Client: The target is the HTH marR-type domain-containing protein from Deinococcus.
Target sequence: MQDAPIPQLFDFLKTHQELGQALGSRMTQRLEQEHNLQLKDLIIAREIHHGARYPSEIADRLRIPRDMVSRSIDRLMQIGTISREIDPKDSRRTILTINPEGEEKRLQVQKTIYNTVHPLVSGLTEDELSTFISLMRKLLDSIYEKERTPQEKENA
Starting binder, an 85-residue minibinder: SEFREEIYRLFSDEEIRELKEEVRESGLSREEKFKIMAYAVAAKADDNTPLGKALNQYYASQELFGGYNEDSVEKLYNEFKEVFM

Predicted structure:
């Protein structure tokens, strides 16, 4: 079948969102219990690791209230993974930096994430999990291909 | 409900009235009204309460999974509707 029926496309969208919410709920519970973190805090930490330097930049990019971002940053600072300094070029702003001394804590948080996901997929055989991952990558590849500009495609 | 009780603790009567006026604006879709109300509540929420956790999960799920479960959004919307609409 070259095209999926419309009901299957809606079922895919709904199932994808439900799976994400179930995984997110389990991850949120474990992060809170083990590290006093929220799932959103990891997204904000990811933005900092990807080069975001200012709380306002994070809030704008993610469309999250600045006060909510500020609370996440406070938690990340409290566990020692990031630091905040006054911007030498603009004393009204602070710069967010990765704190090298927080490496062990980052690894502990990553282990919590892994331990949350591992039991949830254990009901699949190795072949089923491999196929599922392959299909998800195929979808991602299609999305990224559509997002490339015509110029980028011609130069590739 | 527990969610509405927290909202009433976070918002003054004037702040509730102001948000009611904003969401009554003609032409706003249900989704647009939800986003306005969620943003306002998320700015004030205590992240350690059930409401604050639900909003943290909503914003994280939008970023990680491209959306949030429709039944969970409906629950939040109904709580917000009872207060702000």
């Amino acid at each position: 079948m070259q095209d999926a029926p419309i009901p299957q496309l809606f079922d895919f969208l709904k199932t994808h969102q439900e799976l994400g919410q179930a995984l997110g709920s389990r991850m949120t519970q474990r992060l809170e219990q083990e590290h006093n973190l929220q799932l959103k805090d990891l997204i904000i930490a990811r933005e900092i690791h990807h080069g975001a330097r200012y709380p306002s930049e994070i809030a704008d990019r993610l469309r999250i209230p600045r006060d909510m971002v500020s609370r996440s940053i406070d938690r990340l600072m409290q566990i020692g993974t990031i630091s905040r300094e006054i911007d030498p070029k603009d004393s009204r702003r602070t710069i967010l930096t990765i704190n090298p001394e927080g490496e062990e804590k980052r690894l502990q948080v990553q282990k919590t994430i892994y331990n949350t996901v591992h039991p949830l997929v254990s009901g699949l055989t190795e072949d089923e999990l491999s196929t599922f991952i392959s299909l998800m990558r195929k979808l991602l590849d299609s999305i990224y291909e559509k997002e490339r500009t015509p110029q980028e495609k011609e130069n590739a | 409900s527990e969610f509405r009780e927290e909202i009433y603790r976070l918002f003054s009567d004037e702040e509730i009235r102001e948000l009611k006026e904003e969401v009554r604006e003609s032409g706003l879709s249900r989704e647009e009204k939800f986003k306005i109300m969620a943003y306002a509540v998320a700015a004030k929420a205590d992240d350690n309460t059930p409401l604050g956790k639900a909003l943290n999960q909503y914003y994280a799920s939008q970023e990680l999974f491209g959306g949030y479960n429709e039944d969970s959004v409906e629950k939040l919307y109904n709580e917000f509707k009872e207060v702000f609409m």
Structures and binding outcomes alike are computed by a structural model, so they are likely but have not been measured. Starting from that parent sequence, does Y39F/G67V/N69D make a weaker binder of the target?

Consultant: Yes, a far weaker one is predicted, so the parent sequence stays. In the parent, the binder's Y39, on helix 3, packs against the target's I64 and P65. In the loop after helix 4, G67 only grazes the target's Q17, while N69 rests on its Q21. The model finds no reliable placement for the mutant, so its new contacts can't be read. Phenylalanine keeps the ring of Y39, and the contacts don't show which of the three replacements does the harm.

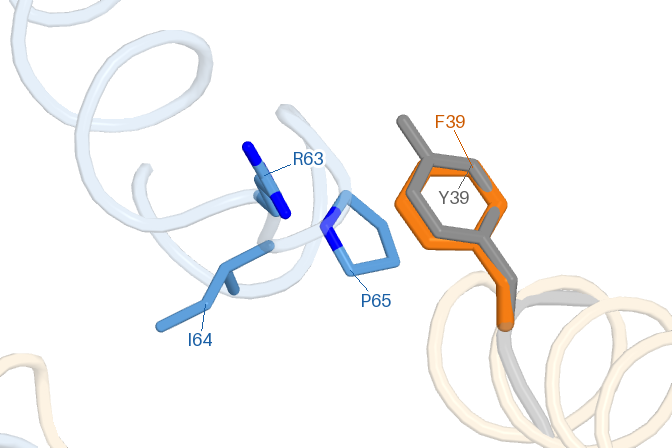
Y39F near the target's R63, I64 and P65, laid onto the parent's pose, with the old side chain in gray, the new one in orange and the target's residues in blue. The close-ups each come from a single predicted structure, whose polar contacts are dashed; the description keeps to bonds found in a majority of the models.

Client: Will A45W/Y59I/N69H let the binder engage the target more strongly?

Consultant: No, much less strongly, by prediction; the parent sequence is unchanged. A45 sits in the loop after helix 3, where its backbone hydrogen-bonds to the target's R71. Y59, on helix 4, lies over the target's I64, P65 and M68, and N69 packs on Q21. None of these contacts can be traced in the mutant, which has no dependable pose. One possible reason is bulk: tryptophan is far larger than the alanine that sits so close to R71. The other two replacements may matter as much.

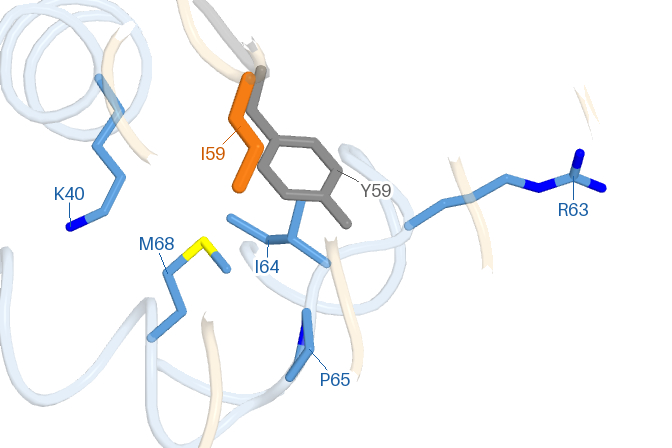
Y59I with the target's K40, R63, I64, P65 and M68.

Client: Does D47N/K53F/E63K leave binding intact?

Consultant: No, it is predicted to impair binding severely, and the parent sequence is kept. All three binder residues carry charge in the parent. D47, in the loop before helix 4, forms salt bridges with the target's R71 and R75. K53 pairs with the target's E32, and E63 pairs with its R46, though E63 also lies near the like-charged E47 of the target. The mutant can't be placed confidently. The likely trouble is lost charge pairing, since asparagine and phenylalanine are neutral and lysine brings a positive charge towards R46. The three effects can't be separated.

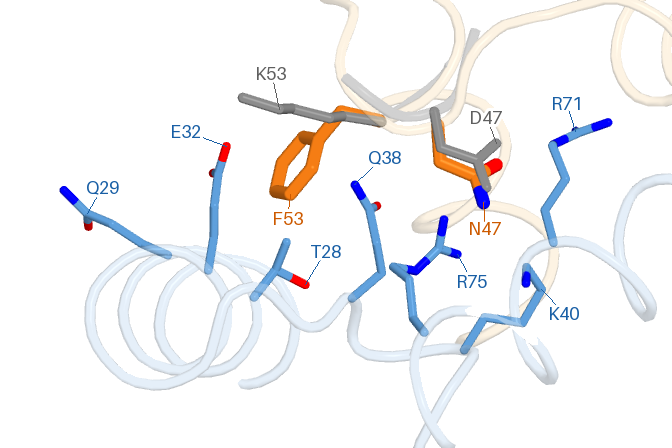
D47N and K53F near the target's T28, Q29, E32, Q38, K40, R71 and R75, laid onto the parent's pose.

Client: What is the expected outcome of S61L/G67V relative to the parent sequence?

Consultant: Likely improved, so this mutant becomes the new parent sequence. S61, on helix 4, makes no steady contact with the target, whereas L61 packs on the target's G24. G67 only brushes Q17, whereas V67 packs on H16, Q17 and G20. Nearby, the binder's F65 also reaches the target's L23 and M27, and D47 adds a salt bridge with K40. Y59 loses its contact with P65. The probable gain is greasy surface where the binder had almost none, though the two replacements can't be credited separately.

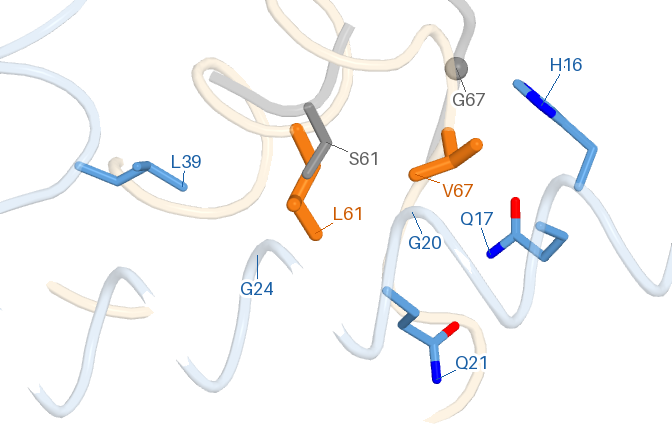
S61L and G67V with the target's H16, Q17, G20, Q21, G24 and L39.

Client: If I introduce K53R/N56Q/G66Y into that parent, what happens to binding?

Consultant: Binding is predicted to drop sharply, and the S61L/G67V parent stays. Yet the altered positions, two on helix 4 and one in the loop after it, keep much of what they had. R53 still pairs with the target's E32 but no longer packs on it. Q56 keeps its hydrogen bond to K40 and loses the one to Q38. Y66 finds no steady partner. Elsewhere, D47 loses its salt bridge with K40, L61 its packing on G24, and E70 its backbone hydrogen bond to Q21. These losses fit a weaker binder but don't fully explain so large a fall.

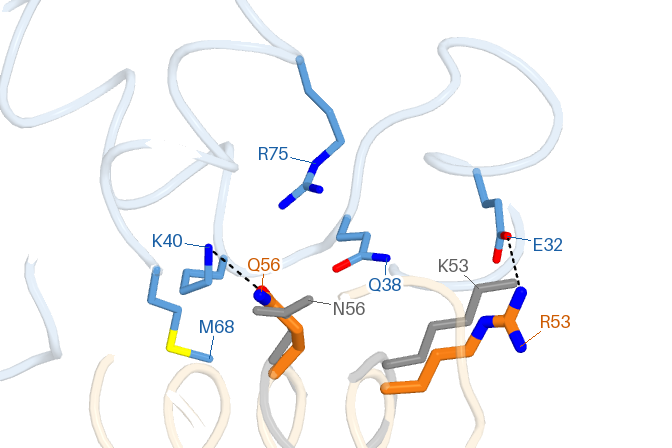
K53R and N56Q with the target's E32, Q38, K40, M68 and R75.

Client: Is the A42F/E63V mutant a better binder than the parent sequence?

Consultant: No, a much poorer one is predicted, and the parent sequence stands. A42, on helix 3, packs on the target's M68 while its backbone hydrogen-bonds to R71. E63, on helix 4, touches I43 and L62 and pairs with R46. The model can't settle on a pose for the mutant. Phenylalanine may simply be too big for a position where the binder's backbone lies this close to the target. E63V also gives up a salt bridge, so the blame can't be assigned.

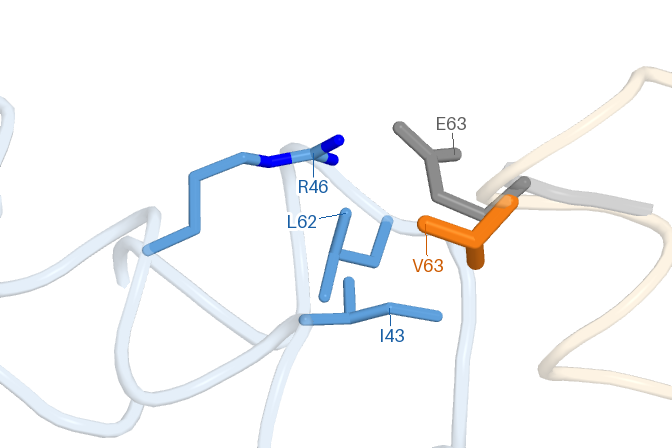
E63V near the target's I43, R46 and L62, laid onto the parent's pose.

Client: Does D47G/L64Y/E70Q make this a weaker binder of the target?

Consultant: Yes, far weaker, according to the prediction, so nothing is carried forward. In the parent, D47 forms salt bridges with the target's K40, R71 and R75. L64, on helix 4, packs on L39 and I43, and E70, at the start of helix 5, offers a backbone hydrogen bond to Q21. No trustworthy pose emerges for the mutant. Glycine has no side chain to answer those three positive charges, which is a plausible cause, but the other two replacements may contribute.

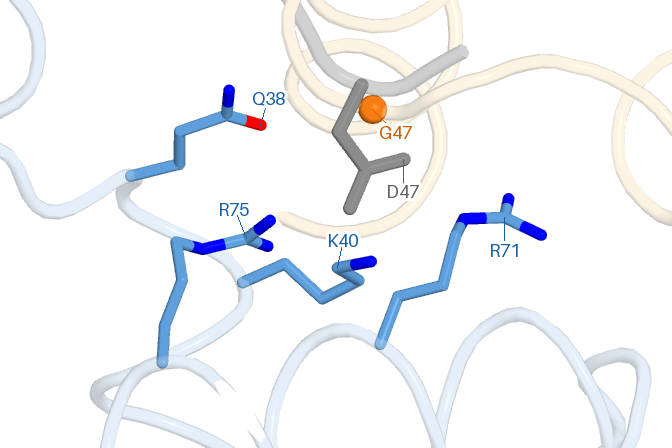
D47G near the target's Q38, K40, R71 and R75, laid onto the parent's pose.

Client: Will K44A/Y59I let the binder engage the target more strongly?

Consultant: No, far less strongly, the model predicts, and the parent sequence remains. K44, on helix 3, hardly meets the target's R71, so there is little contact there to lose. Y59 packs on the target's I64 and M68. The mutant's own pose is too uncertain to read. The contacts lean towards Y59 as the sensitive position, perhaps because isoleucine lacks the broad aromatic ring. That remains an inference, as K44A is present too.

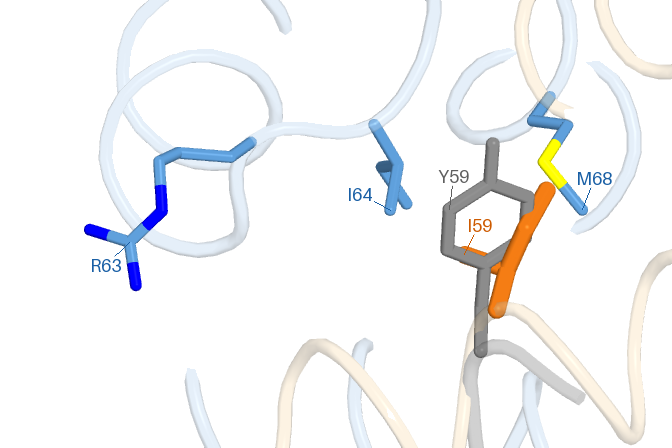
Y59I near the target's R63, I64 and M68, laid onto the parent's pose.

Client: Does A43D/L55F/Y68W leave binding intact?

Consultant: No, a large loss is predicted, and the parent sequence is retained. A43, on helix 3, packs on the target's P65, and its backbone hydrogen-bonds to R71. L55, on helix 4, scarcely meets M68. Y68, in the loop before helix 5, contributes a backbone hydrogen bond to Q17. The model gives no reliable pose for the mutant. Aspartate may suit the spot badly because it sets a charged group against a greasy proline, but the three replacements can't be told apart.

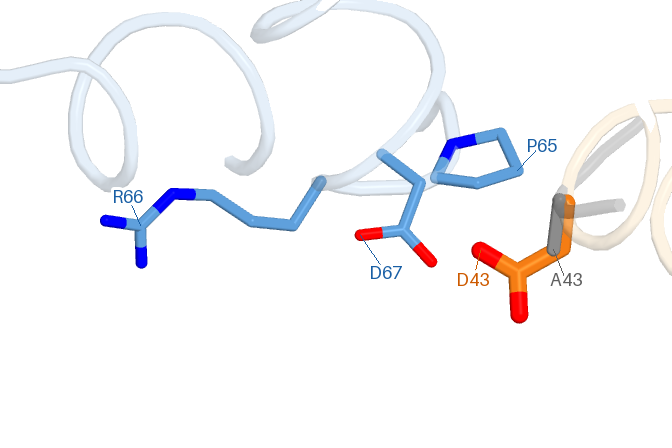
A43D near the target's P65, R66 and D67, laid onto the parent's pose.

Client: What is the expected outcome of Q57I/E63D/L64K, all on helix 4, relative to the parent sequence?

Consultant: Likely impaired, and heavily, so the parent sequence holds. Here the binder is modelled in a different pose. I57 has no steady contact, where Q57 had only weak ones. D63 still pairs with the target's R46 and gains hydrogen bonds to H50, R106 and Q110, but loses its packing on I43 and L62. K64 only skims Q110, where L64 had packed on L39 and I43. Swapping a greasy side chain for a charged one at 64 may help dislodge the binder, though the other two changes share the suspicion.

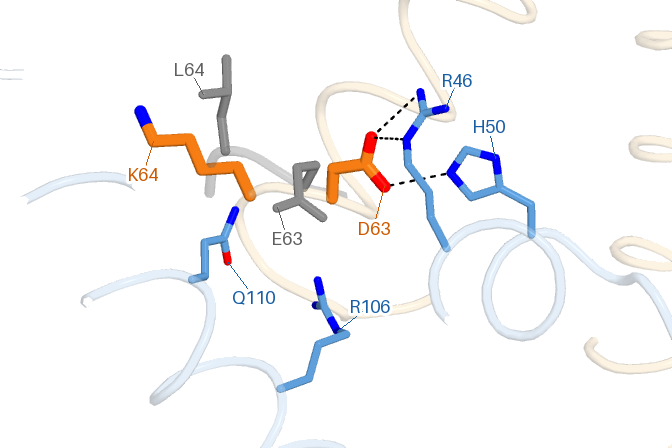
E63D and L64K with the target's R46, H50, R106 and Q110, the old binder laid onto the new pose.

Client: If I introduce K20R/N56S/E63L, what happens to binding?

Consultant: Binding is predicted to increase, and this mutant becomes the new parent sequence. Position 20, on helix 2, has no steady target contact before or after. S56 keeps the hydrogen bond to the target's Q38 and the packing on K40, but gives up the hydrogen bond to K40 and the packing on M68. L63 keeps the packing on I43 and L62 without the salt bridge to R46. A plausible benefit is that leucine removes a negative charge from beside the target's E47. Q57 now packs on T28, while E70 loses its backbone bond to Q21. The gain belongs to the set, not to any one replacement.

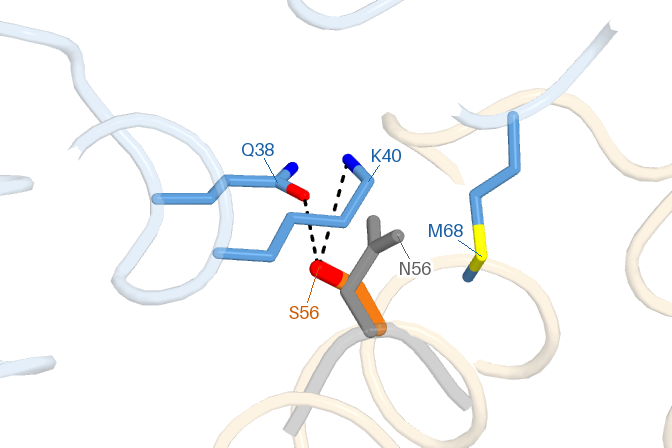
N56S with the target's Q38, K40 and M68.

Client: Is the Y39M/Y59D/Y68F mutant a better binder than this parent sequence?

Consultant: No, it is predicted to be much poorer, and the parent sequence is unchanged. Y39 packs on the target's I64 and P65, Y59 on I64 and M68, and Y68 gives a backbone hydrogen bond to Q17. The mutant has no pose firm enough to compare. Y59D looks the most awkward chemically, since it points a negative charge at a greasy patch, but the trial doesn't isolate it.

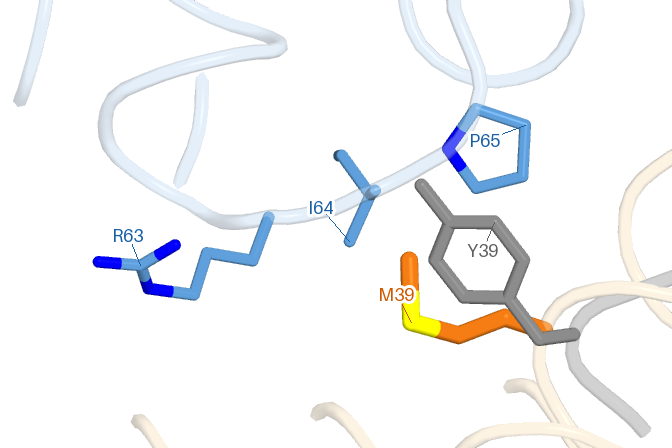
Y39M with the target's R63, I64 and P65.

Client: Does L61T/L63M make this a weaker binder of the target?

Consultant: Yes, much weaker, by prediction, and the parent sequence stays. T61 leaves the target's G24 and packs on Q21 instead. M63 keeps I43 and L62 and even adds I64. N69 and S72 gain packing on Q17 and Q21, but F65 loses M27 and V67 loses G20. Threonine, smaller and more polar than leucine, may cover this greasy stretch less well. With M63 holding its contacts, suspicion leans towards position 61 without settling there.

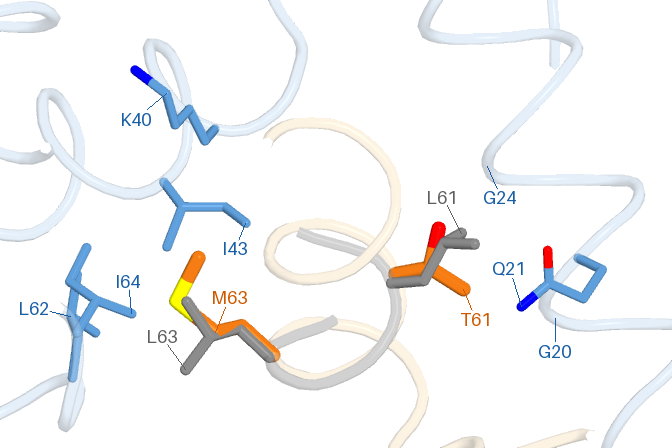
L61T and L63M with the target's G20, Q21, G24, K40, I43, L62 and I64.

Client: Will Q57Y/Y59V let the binder engage the target more strongly?

Consultant: No, far less strongly, the model predicts; the parent sequence remains. Y57 exchanges T28 for packing on the target's G24 and S25, with side-chain hydrogen bonds to the backbone of Q21 and S25. V59 keeps M68 but loses I64, which L63 now touches. F65 loses M27, and V67 loses H16 and G20. Valine is smaller than tyrosine and has no ring, which may leave the patch around M68 poorly covered. The larger side chain at 57 could equally be at fault.

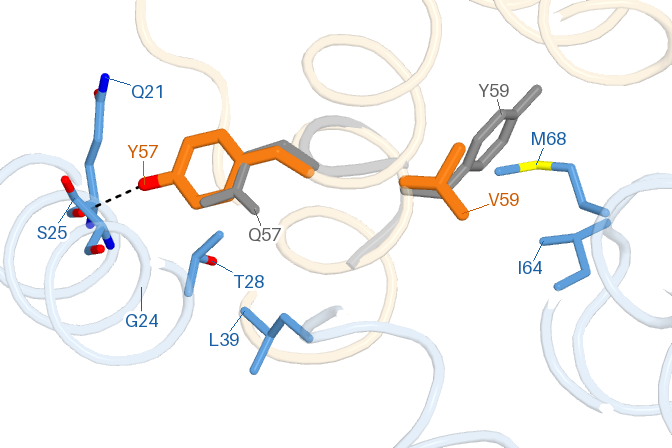
Q57Y and Y59V with the target's Q21, G24, S25, T28, L39, I64 and M68.

Client: Does L61I/N69Y leave binding intact?

Consultant: No, it is predicted to impair binding, plainly though not drastically, and the parent sequence is kept. Locally the contacts look richer: I61 packs on the target's Q21 as well as G24, and Y69 packs on Q17, E18 and Q21 with a hydrogen bond to E18. Meanwhile A43 loses its backbone bond to R71, Q57 its hydrogen bond to T28, and F65 its packing on M27. Perhaps the bulk of Y69 shifts the binder slightly, costing more than it earns.

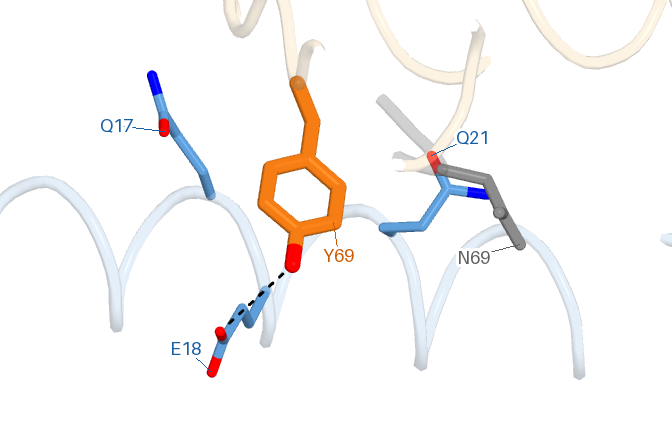
N69Y with the target's Q17, E18 and Q21, the old binder laid onto the new pose.

Client: What is the expected outcome of A42L/L64W relative to the parent sequence?

Consultant: Likely far worse, so the parent sequence holds. A42 packs on the target's M68 with a backbone bond to R71, and L64 packs on L39 and I43. The mutant gets no dependable pose. Both replacements are larger than what they replace, and the interface may lack room for one or both.

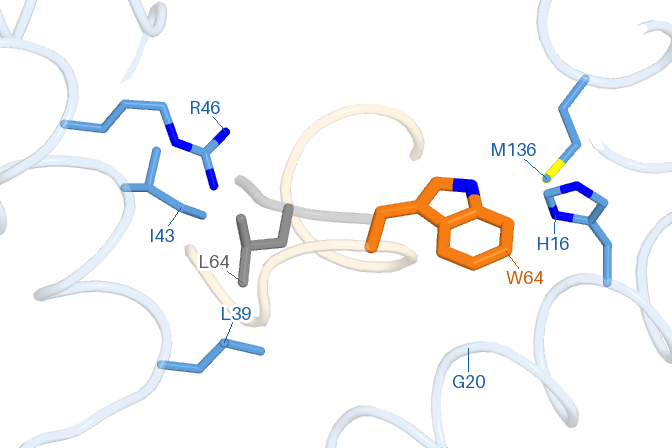
L64W with the target's H16, G20, L39, I43, R46 and M136.

Client: If I introduce A45V/D47E, what happens to binding?

Consultant: Binding is predicted to fall steeply, and the parent sequence is not replaced. V45 keeps its backbone hydrogen bond to the target's R71. E47 keeps its salt bridges with K40, R71 and R75 and its backbone bond to Q38, losing only its packing on R75. Further away, S56 loses K40, F65 loses M27 and V67 loses G20, while Y59 regains P65. The added size at one or both positions may disturb the fit, but the local contacts don't account for so large a drop.

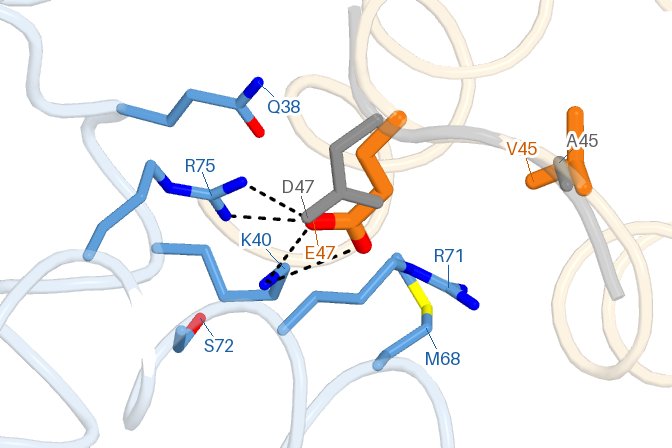
A45V and D47E with the target's Q38, K40, M68, R71, S72 and R75.

Client: Which sequence is the overall best?

Consultant: The starting sequence carrying K20R/N56S/S61L/E63L/G67V, predicted to be far better than the start.
Best design: SEFREEIYRLFSDEEIRELREEVRESGLSREEKFKIMAYAVAAKADDNTPLGKALSQYYALQLLFGVYNEDSVEKLYNEFKEVFM

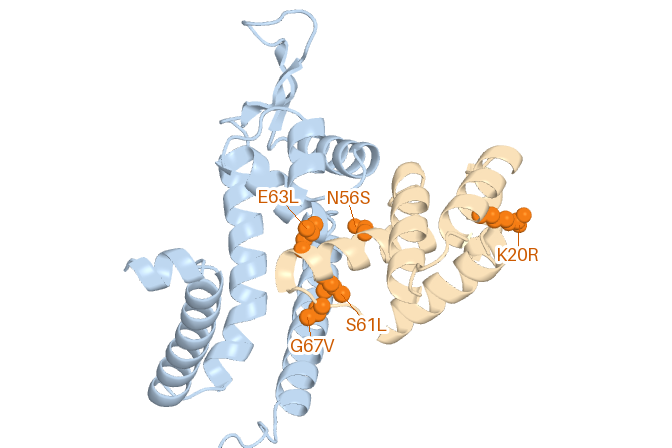
The whole final complex, with the target in pale blue, the binder in pale orange and the side chains that differ from the start as orange spheres.

Client: So what does this target want from a binder?

Consultant: The predictions favor a greasy helix 4 framed by well-placed charge. L61, L63, L64 and F65 cover the target's G20, L23, G24, M27, L39, I43 and L62, and V67 extends that cover to H16 and Q17. Leucine at 61 and valine at 67 came in together with a gain, and threonine or isoleucine at 61 appeared only in losing mutants. At 63, leucine arrived with a gain; lysine, valine, aspartate and methionine did not. At 64, keep leucine: tyrosine, lysine and tryptophan all came with large losses.

Keep the aromatic rings of Y39 and Y59 over the target's I64, P65 and M68. Isoleucine, valine and aspartate at 59 each accompanied a steep fall, though never alone. At 47, aspartate faces K40, R71 and R75; asparagine, glycine and even glutamate went with large losses, so negative charge alone may not suffice.

Keep A42, A43 and A45 small, because their backbones meet R71 and every replacement there came with a large loss. A small polar residue suits 56, where serine holds Q38. Avoid bulk or charge at 69, where asparagine outlasted aspartate, histidine and tyrosine. Most of these edits were tested in combination, so these are leanings, not proof about any single residue. Added contacts alone are also a poor guide: L61I/N69Y gained several and was still predicted to bind less well.